# Side-chain changes in a nanobody against a MazG domain

The target is the NTP pyrophosphohydrolase MazG putative catalytic core domain-containing protein from Peptoniphilaceae: MRIDELNTKIIEWACEREIDRKGTIQGQAIKTIEEMSELVKGICKNDIDLIKDSIGDVYVTLVIGCMLNNTRVCTNYTLDGGRYRSKESMLERITNEMFKLSVCNEPYDYFNVAKLVKLLESIAIEYKTSLSECVQLAYDEISSRKGKMIDGVFVKEADLK

The binder is a nanobody (VHH), and it starts as: EVQLVESGGGLVQAGGSLRLSCAASGFTSDFEFMYWYRQAPGKEREWVAAIFGRGILVYADSVKGRFTISRDNSKNTVYLQMNSLKPEDTAVYYCNVLRRIPRGNSESYWGQGTQVTVSS

Predicted complex (target, then binder):
Amino acid sequence: MRIDELNTKIIEWACEREIDRKGTIQGQAIKTIEEMSELVKGICKNDIDLIKDSIGDVYVTLVIGCMLNNTRVCTNYTLDGGRYRSKESMLERITNEMFKLSVCNEPYDYFNVAKLVKLLESIAIEYKTSLSECVQLAYDEISSRKGKMIDGVFVKEADLK
Amino acid sequence: EVQLVESGGGLVQAGGSLRLSCAASGFTSDFEFMYWYRQAPGKEREWVAAIFGRGILVYADSVKGRFTISRDNSKNTVYLQMNSLKPEDTAVYYCNVLRRIPRGNSESYWGQGTQVTVSS
Repeated sequence: MRIDELNTKIIEWACEREIDRKGTIQGQAIKTIEEMSELVKGICKNDIDLIKDSIGDVYVTLVIGCMLNNTRVCTNYTLDGGRYRSKESMLERITNEMFKLSVCNEPYDYFNVAKLVKLLESIAIEYKTSLSECVQLAYDEISSRKGKMIDGVFVKEADLK
Repeated sequence: EVQLVESGGGLVQAGGSLRLSCAASGFTSDFEFMYWYRQAPGKEREWVAAIFGRGILVYADSVKGRFTISRDNSKNTVYLQMNSLKPEDTAVYYCNVLRRIPRGNSESYWGQGTQVTVSS
């Protein structure tokens, strides 16, 4: 599936689960940081499955964050993502972006989203995968979930009492 | 005094079409998030379609390809064109407007609803 089609599907998934009306930009930014921490964990452990899952999950949080901000994730950013040939350089860049998100007033503005998308693309290439593959895997997983929003966070059905 | 008034509901045979309208009054600015929801007897309210202020159109799987959401900003009106109607589309249809404000707070406004009945 093309990534622009996946973006629309993720938004539709969110609307059906009321994420669009009950989510908050602040809550979503925390979720983006959480998924980026899972990406850091995957890189530290050289766990390819966790890396792929985390890249996709971070991207999903960007789509939802842009939705909450009444904008969209673009499919053709022109920003140069660079190349990361060591774990140290990847981790340095990821942790720097996590810090910026933690202090940012507008985490899902155009430039912040562009940088994160290009970062995810560059990391995917270094692990011999693609952003589109990772996003497809993430969408396939979330489309099977059930749950509802509690306090601005999606809580899957298995975690509800 | 924000008011949303739905209209255009009625009784129609399966395969038929209806066009719902939602007229908004009491606003002094553009809507940001416009929705159609529906509720069948004994069921939970469910999302049908949304139009966001930048022209993003999204639909529930059950109506995709059959329903079209649109808006006329000059009239503060949102529409739902419903084609190829099925008995399972029978419900009260609600217009909803959500204004998002900084830091994720929001103001939500609901219409009174319009009945759509699709006979087989």

The site is mostly helical. Target residues T8 to R21 present a charged face, with E12, E16 and D20 among its acids, while M67, L68 and loop residues N70 and R72 form an adjoining patch. The nanobody meets this surface with its CDR loops and part of its framework. Numbering is sequential along each chain, not by an antibody scheme.

All structures and binding effects here are computed, and only experiments could confirm them. Each mutant is built on, and compared with, the best design so far, called the reference.

## R100W

R100W is predicted to bind far worse. In the reference, R100 in CDR3 hydrogen bonds to the backbone of target D20 and G23. Tryptophan puts a rigid, neutral ring in place of a flexible, charged donor, and the model can no longer place the binder reliably.

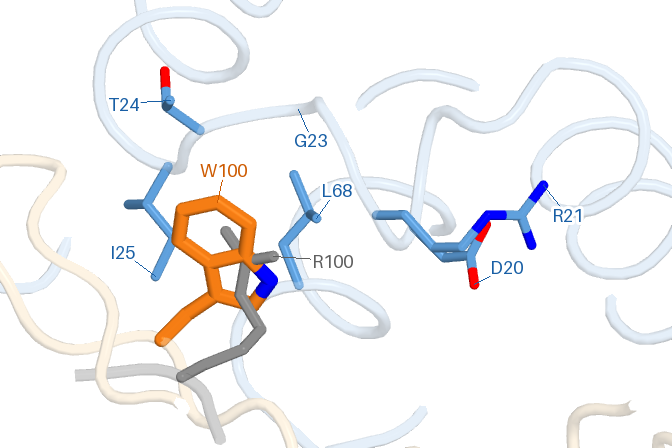
R100W near target D20, G23 and L68, with the old side chain gray, the new one orange and target residues blue. Throughout, dashed lines are the polar contacts of just the one model drawn; the description keeps to bonds found in a majority of the models.

## R100L

Leucine at the same position also makes a much poorer predicted binder, with no dependable docking. Its side chain is smaller than tryptophan's but cannot hydrogen bond to the target backbone, which suggests that excess bulk is not the whole problem.

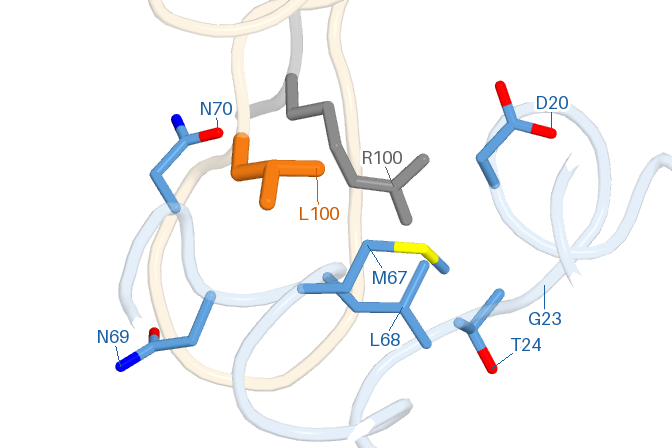
R100L beside target D20, G23 and L68.

## F33L/Y35R/Y59R/R103Q

With F33L/Y35R/Y59R/R103Q, the modelled interface deteriorates. In CDR1, R35 trades the tyrosine's hydrogen bond to target D20 for a salt bridge, while L33 only grazes target N70, against which phenylalanine packed. Q103 in CDR3 gains a backbone hydrogen bond to target Q26, but position 59 in CDR2 loses its own to target E12.

Binder Y37 also lets go of target R21, and binder R54 loses its bond to the target N70 backbone. The losses apparently outweigh the gains, though no single change can be blamed.

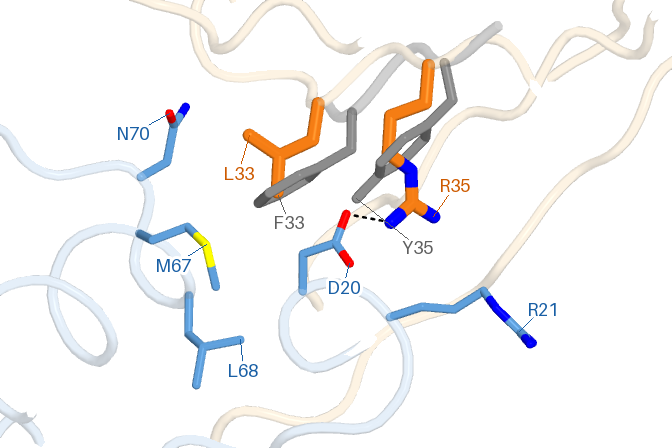
Y35R and F33L with target D20, R21 and N70.

## F52L

F52L is predicted to weaken binding. Leucine still packs against target M67, but two other hydrogen bonds disappear: binder R54 to the backbone of target N70, and the binder Y59 backbone to target E12. The ring may help seat CDR2 so that its neighbours can reach their partners.

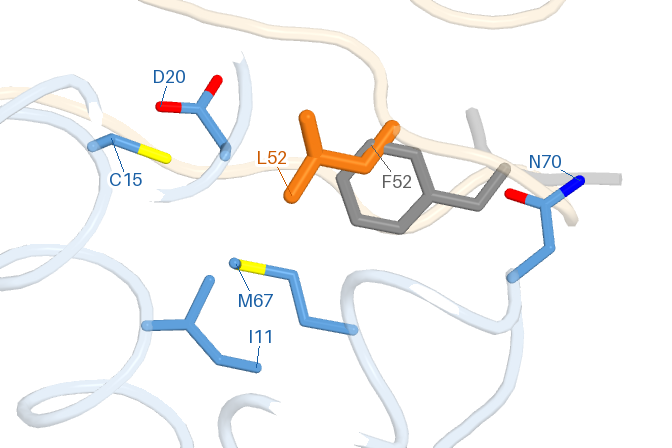
F52L near target I11, M67 and N70.

## R100E

R100E is predicted to be very harmful, and leaves the binder's position uncertain. Glutamate is polar, but it cannot donate hydrogen bonds to backbone carbonyls, and it would bring negative charge close to target D20. Polarity alone does not seem to replace arginine.

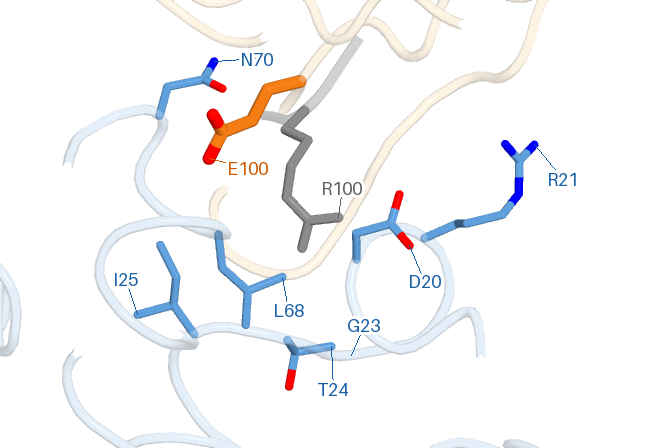
R100E beside target D20, R21 and G23.

## R54Y/L98Q/R103Q/G104N

The R54Y/L98Q/R103Q/G104N mutant is a poorer predicted binder. Y54 in CDR2 keeps the packing against target N70 and T71 but lacks arginine's hydrogen bond to the N70 backbone. In CDR3, Q98 only brushes target R21, where leucine packed, and positions 103 and 104 lose their already faint contacts.

Binder N96 also loses its hydrogen bond to target R21, and binder I56 leaves target R72. A looser hold on R21 is one plausible cause among several. The starting design remains the reference.

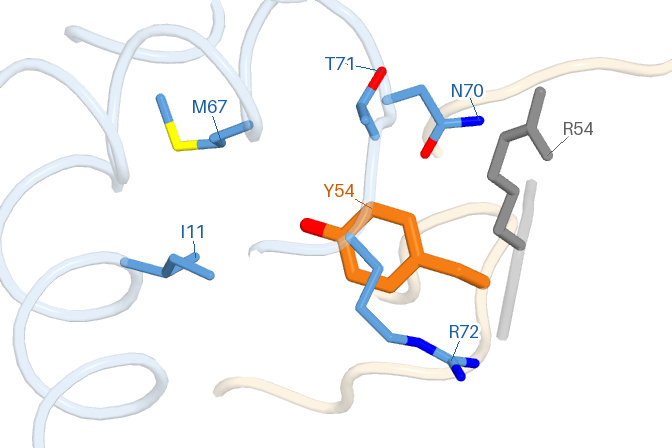
R54Y with target N70, T71 and R72.

## F33N/I56G/I101L/S108D

F33N/I56G/I101L/S108D is predicted to strengthen binding. N33 replaces packing against target N70 with a hydrogen bond, a natural pairing for amide side chains. D108 in CDR3 turns serine's hydrogen bond to target R21 into a salt bridge. G56 gives up the packing on target R72, and position 101 has no lasting contact before or after.

Around these changes, binder F52, R100 and W110 gain packing on target I11, L68 and R21, respectively, while binder G53 and R54 lose hydrogen bonds to target N70. The new polar pairings are attractive explanations, but neither is tested alone. All four changes pass into the new reference.

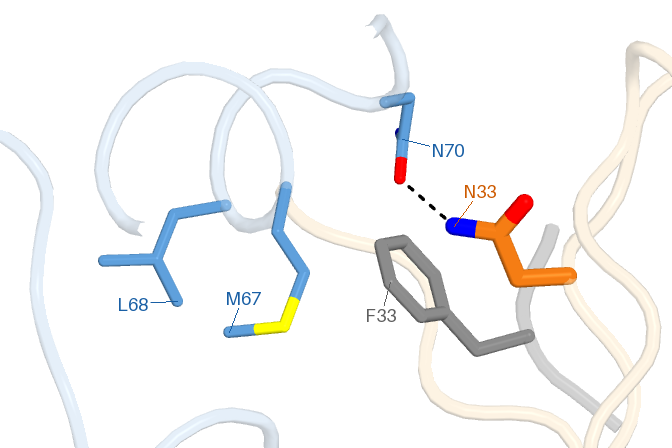
F33N near target M67, L68 and N70.

## L98F

The modelled interface improves with L98F. Both leucine and phenylalanine pack against target R21, but a flat ring offers arginine a broader surface and possibly a cation–π interaction. That would explain a gain even as binder W110 stops packing on R21. F98 joins the reference.

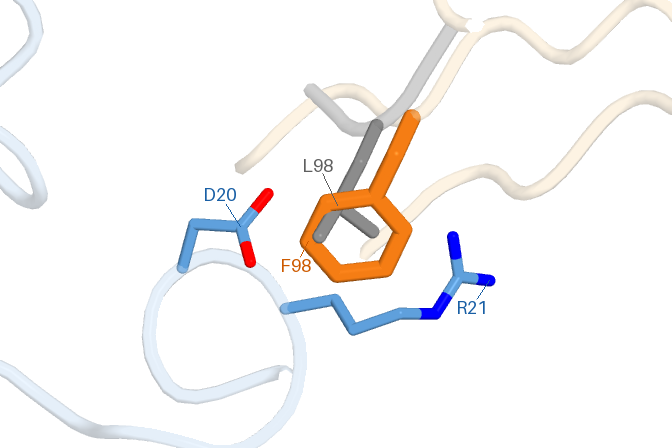
L98F beside target D20 and R21.

## Y59F/N96G/R100F/D108S

Y59F/N96G/R100F/D108S is predicted to bind much worse. G96 and S108 no longer engage target R21, so the hydrogen bond and salt bridge they replace are both gone. F100 packs on target G23, I25 and L68 but makes none of arginine's bonds to the target backbone, and F59 keeps only a fleeting touch on target E12.

Binder Y37 takes over from Y35 in hydrogen bonding to target D20, and binder A60 leaves target E16. The added packing does not appear to compensate for the lost polar contacts.

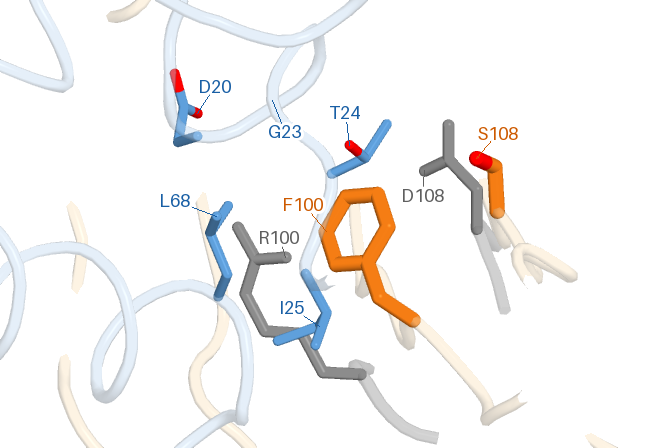
R100F and D108S near target D20, G23, I25 and L68, with the old binder laid onto the new pose.

## L57M/Y59Q/F98Q/R100T

For L57M/Y59Q/F98Q/R100T, predicted binding falls sharply, and no trustworthy arrangement of the complex emerges. The mutant gives up the ring against target R21 and the arginine that reaches the target backbone. It also alters Y59 and L57, the latter only marginally in contact with target T8 and E12. Given the earlier single changes, losing R100 might be enough on its own.

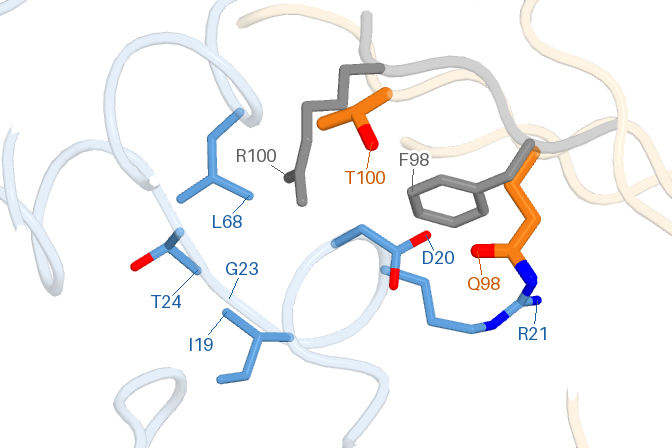
R100T and F98Q near target D20, R21 and G23, with the mutant laid onto the reference pose.

## Y59L

Y59L is predicted to weaken binding severely. The hydrogen bond from this position's backbone to target E12 is lost, along with the packing of binder A60 on target E16 and binder F52 on target R72. Binder Y37 and W110 gain packing on target R21, evidently too little to offset this.

Leucine has the same backbone groups as tyrosine, so the effect is probably indirect. Tyrosine may hold this stretch of CDR2 in register with the helix, since the arginine and phenylalanine mutants also lack the bond.

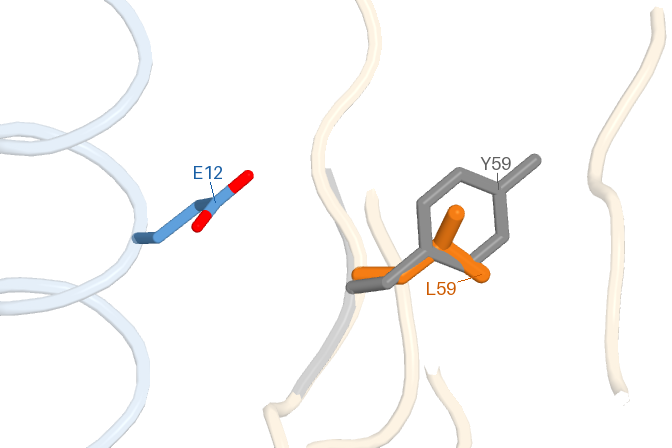
Y59L beside target E12.

## F52Q/N96I/R100V/D108W

F52Q/N96I/R100V/D108W gives a far poorer predicted binder, which the model cannot dock with confidence. Glutamine replaces the ring that packs on target I11 and R72. The other changes put hydrophobic side chains where the reference makes polar contacts with target D20, R21 and G23. Their individual costs cannot be separated.

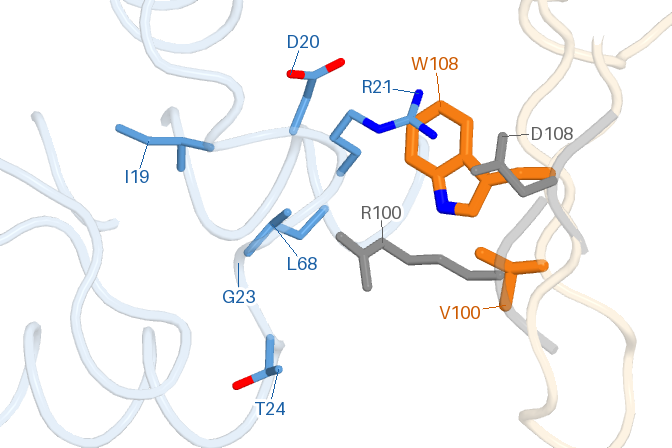
R100V and D108W near target D20, R21 and G23, with the mutant laid onto the reference pose.

## N96W

N96W is predicted to be highly harmful, leaving the binding mode unresolved. N96, at the base of CDR3, hydrogen bonds to target R21. Tryptophan lacks that amide oxygen and may crowd a space already shared with binder F98 and D108. A ring near R21 is therefore no general recipe.

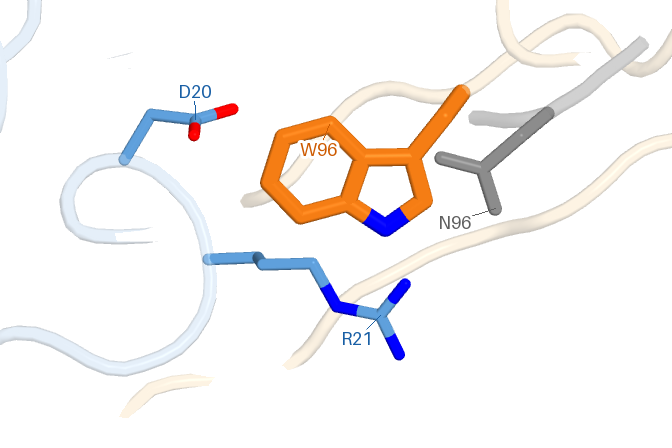
N96W next to target D20 and R21.

## V58F

V58F is a better predicted binder. Valine in CDR2 packs on target I11 and E12, and phenylalanine keeps those contacts while reaching along the helix to target T8. Binder F52 shifts from target R72 to M67. Fuller coverage of the helix's nonpolar surface probably explains the gain, and this mutant becomes the reference.

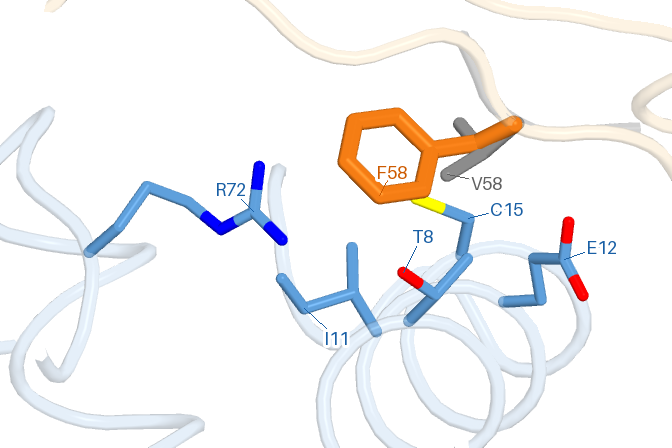
V58F with target T8, I11 and E12.

## F58N

With F58N, the modelled interface deteriorates drastically and the binder has no well-defined placement. Asparagine is small and polar, a poor substitute for the ring lying on target T8, I11 and E12. Since valine also supports a complex, the position seems to need a hydrophobic side chain, with the larger one preferred. F58 stays.

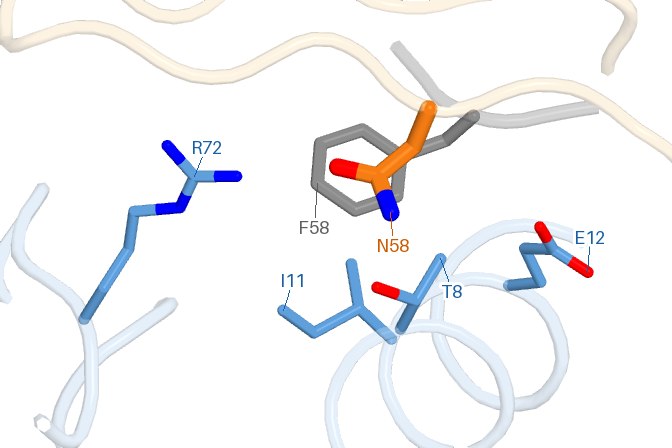
F58N near target T8, I11 and E12.

## What the target wants

The best design overall carries F33N/I56G/V58F/L98F/I101L/S108D. It is predicted to bind far better than the start, and its interface is modelled with confidence.

Its sequence is: EVQLVESGGGLVQAGGSLRLSCAASGFTSDFENMYWYRQAPGKEREWVAAIFGRGGLFYADSVKGRFTISRDNSKNTVYLQMNSLKPEDTAVYYCNVFRRLPRGNSEDYWGQGTQVTVSS

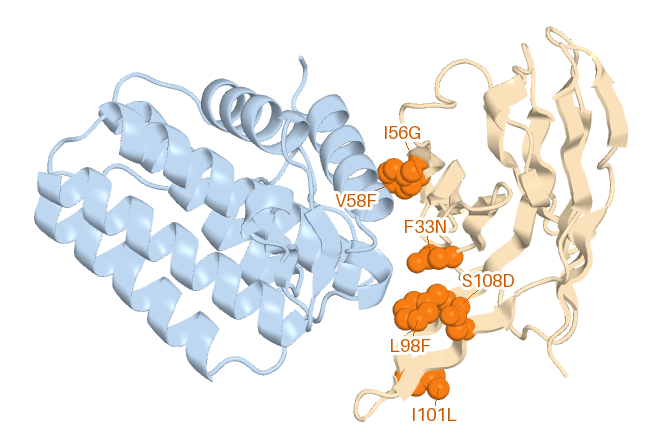
The whole final complex, with the target pale blue, the binder pale orange and the side chains that differ from the start as orange spheres.

The predictions favor a precise polar fit around target D20 and R21. Binder position 100 calls for arginine, which bonds to the D20 backbone and packs on target L68, while binder Y35 also hydrogen bonds to D20. Target R21 is best served by a small amide at binder 96, an aromatic ring at 98 and probably an acid at 108. D108, like the binder N33 that pairs with target N70, is supported only as part of a combined change.

In CDR2, the predictions favor phenylalanine at 52 and 58, covering target T8, I11, E12 and M67, and tyrosine at 59 to preserve the backbone bond to E12. Framework W47 packs on the same helix, and framework R45 and K64 form salt bridges with target E18 and E12, though none of these is varied here.

The changes that the predictions disfavor are replacing binder R100 or Y59, adding bulk at 96, exchanging the ring at 52 for leucine, and putting a small polar residue at 58.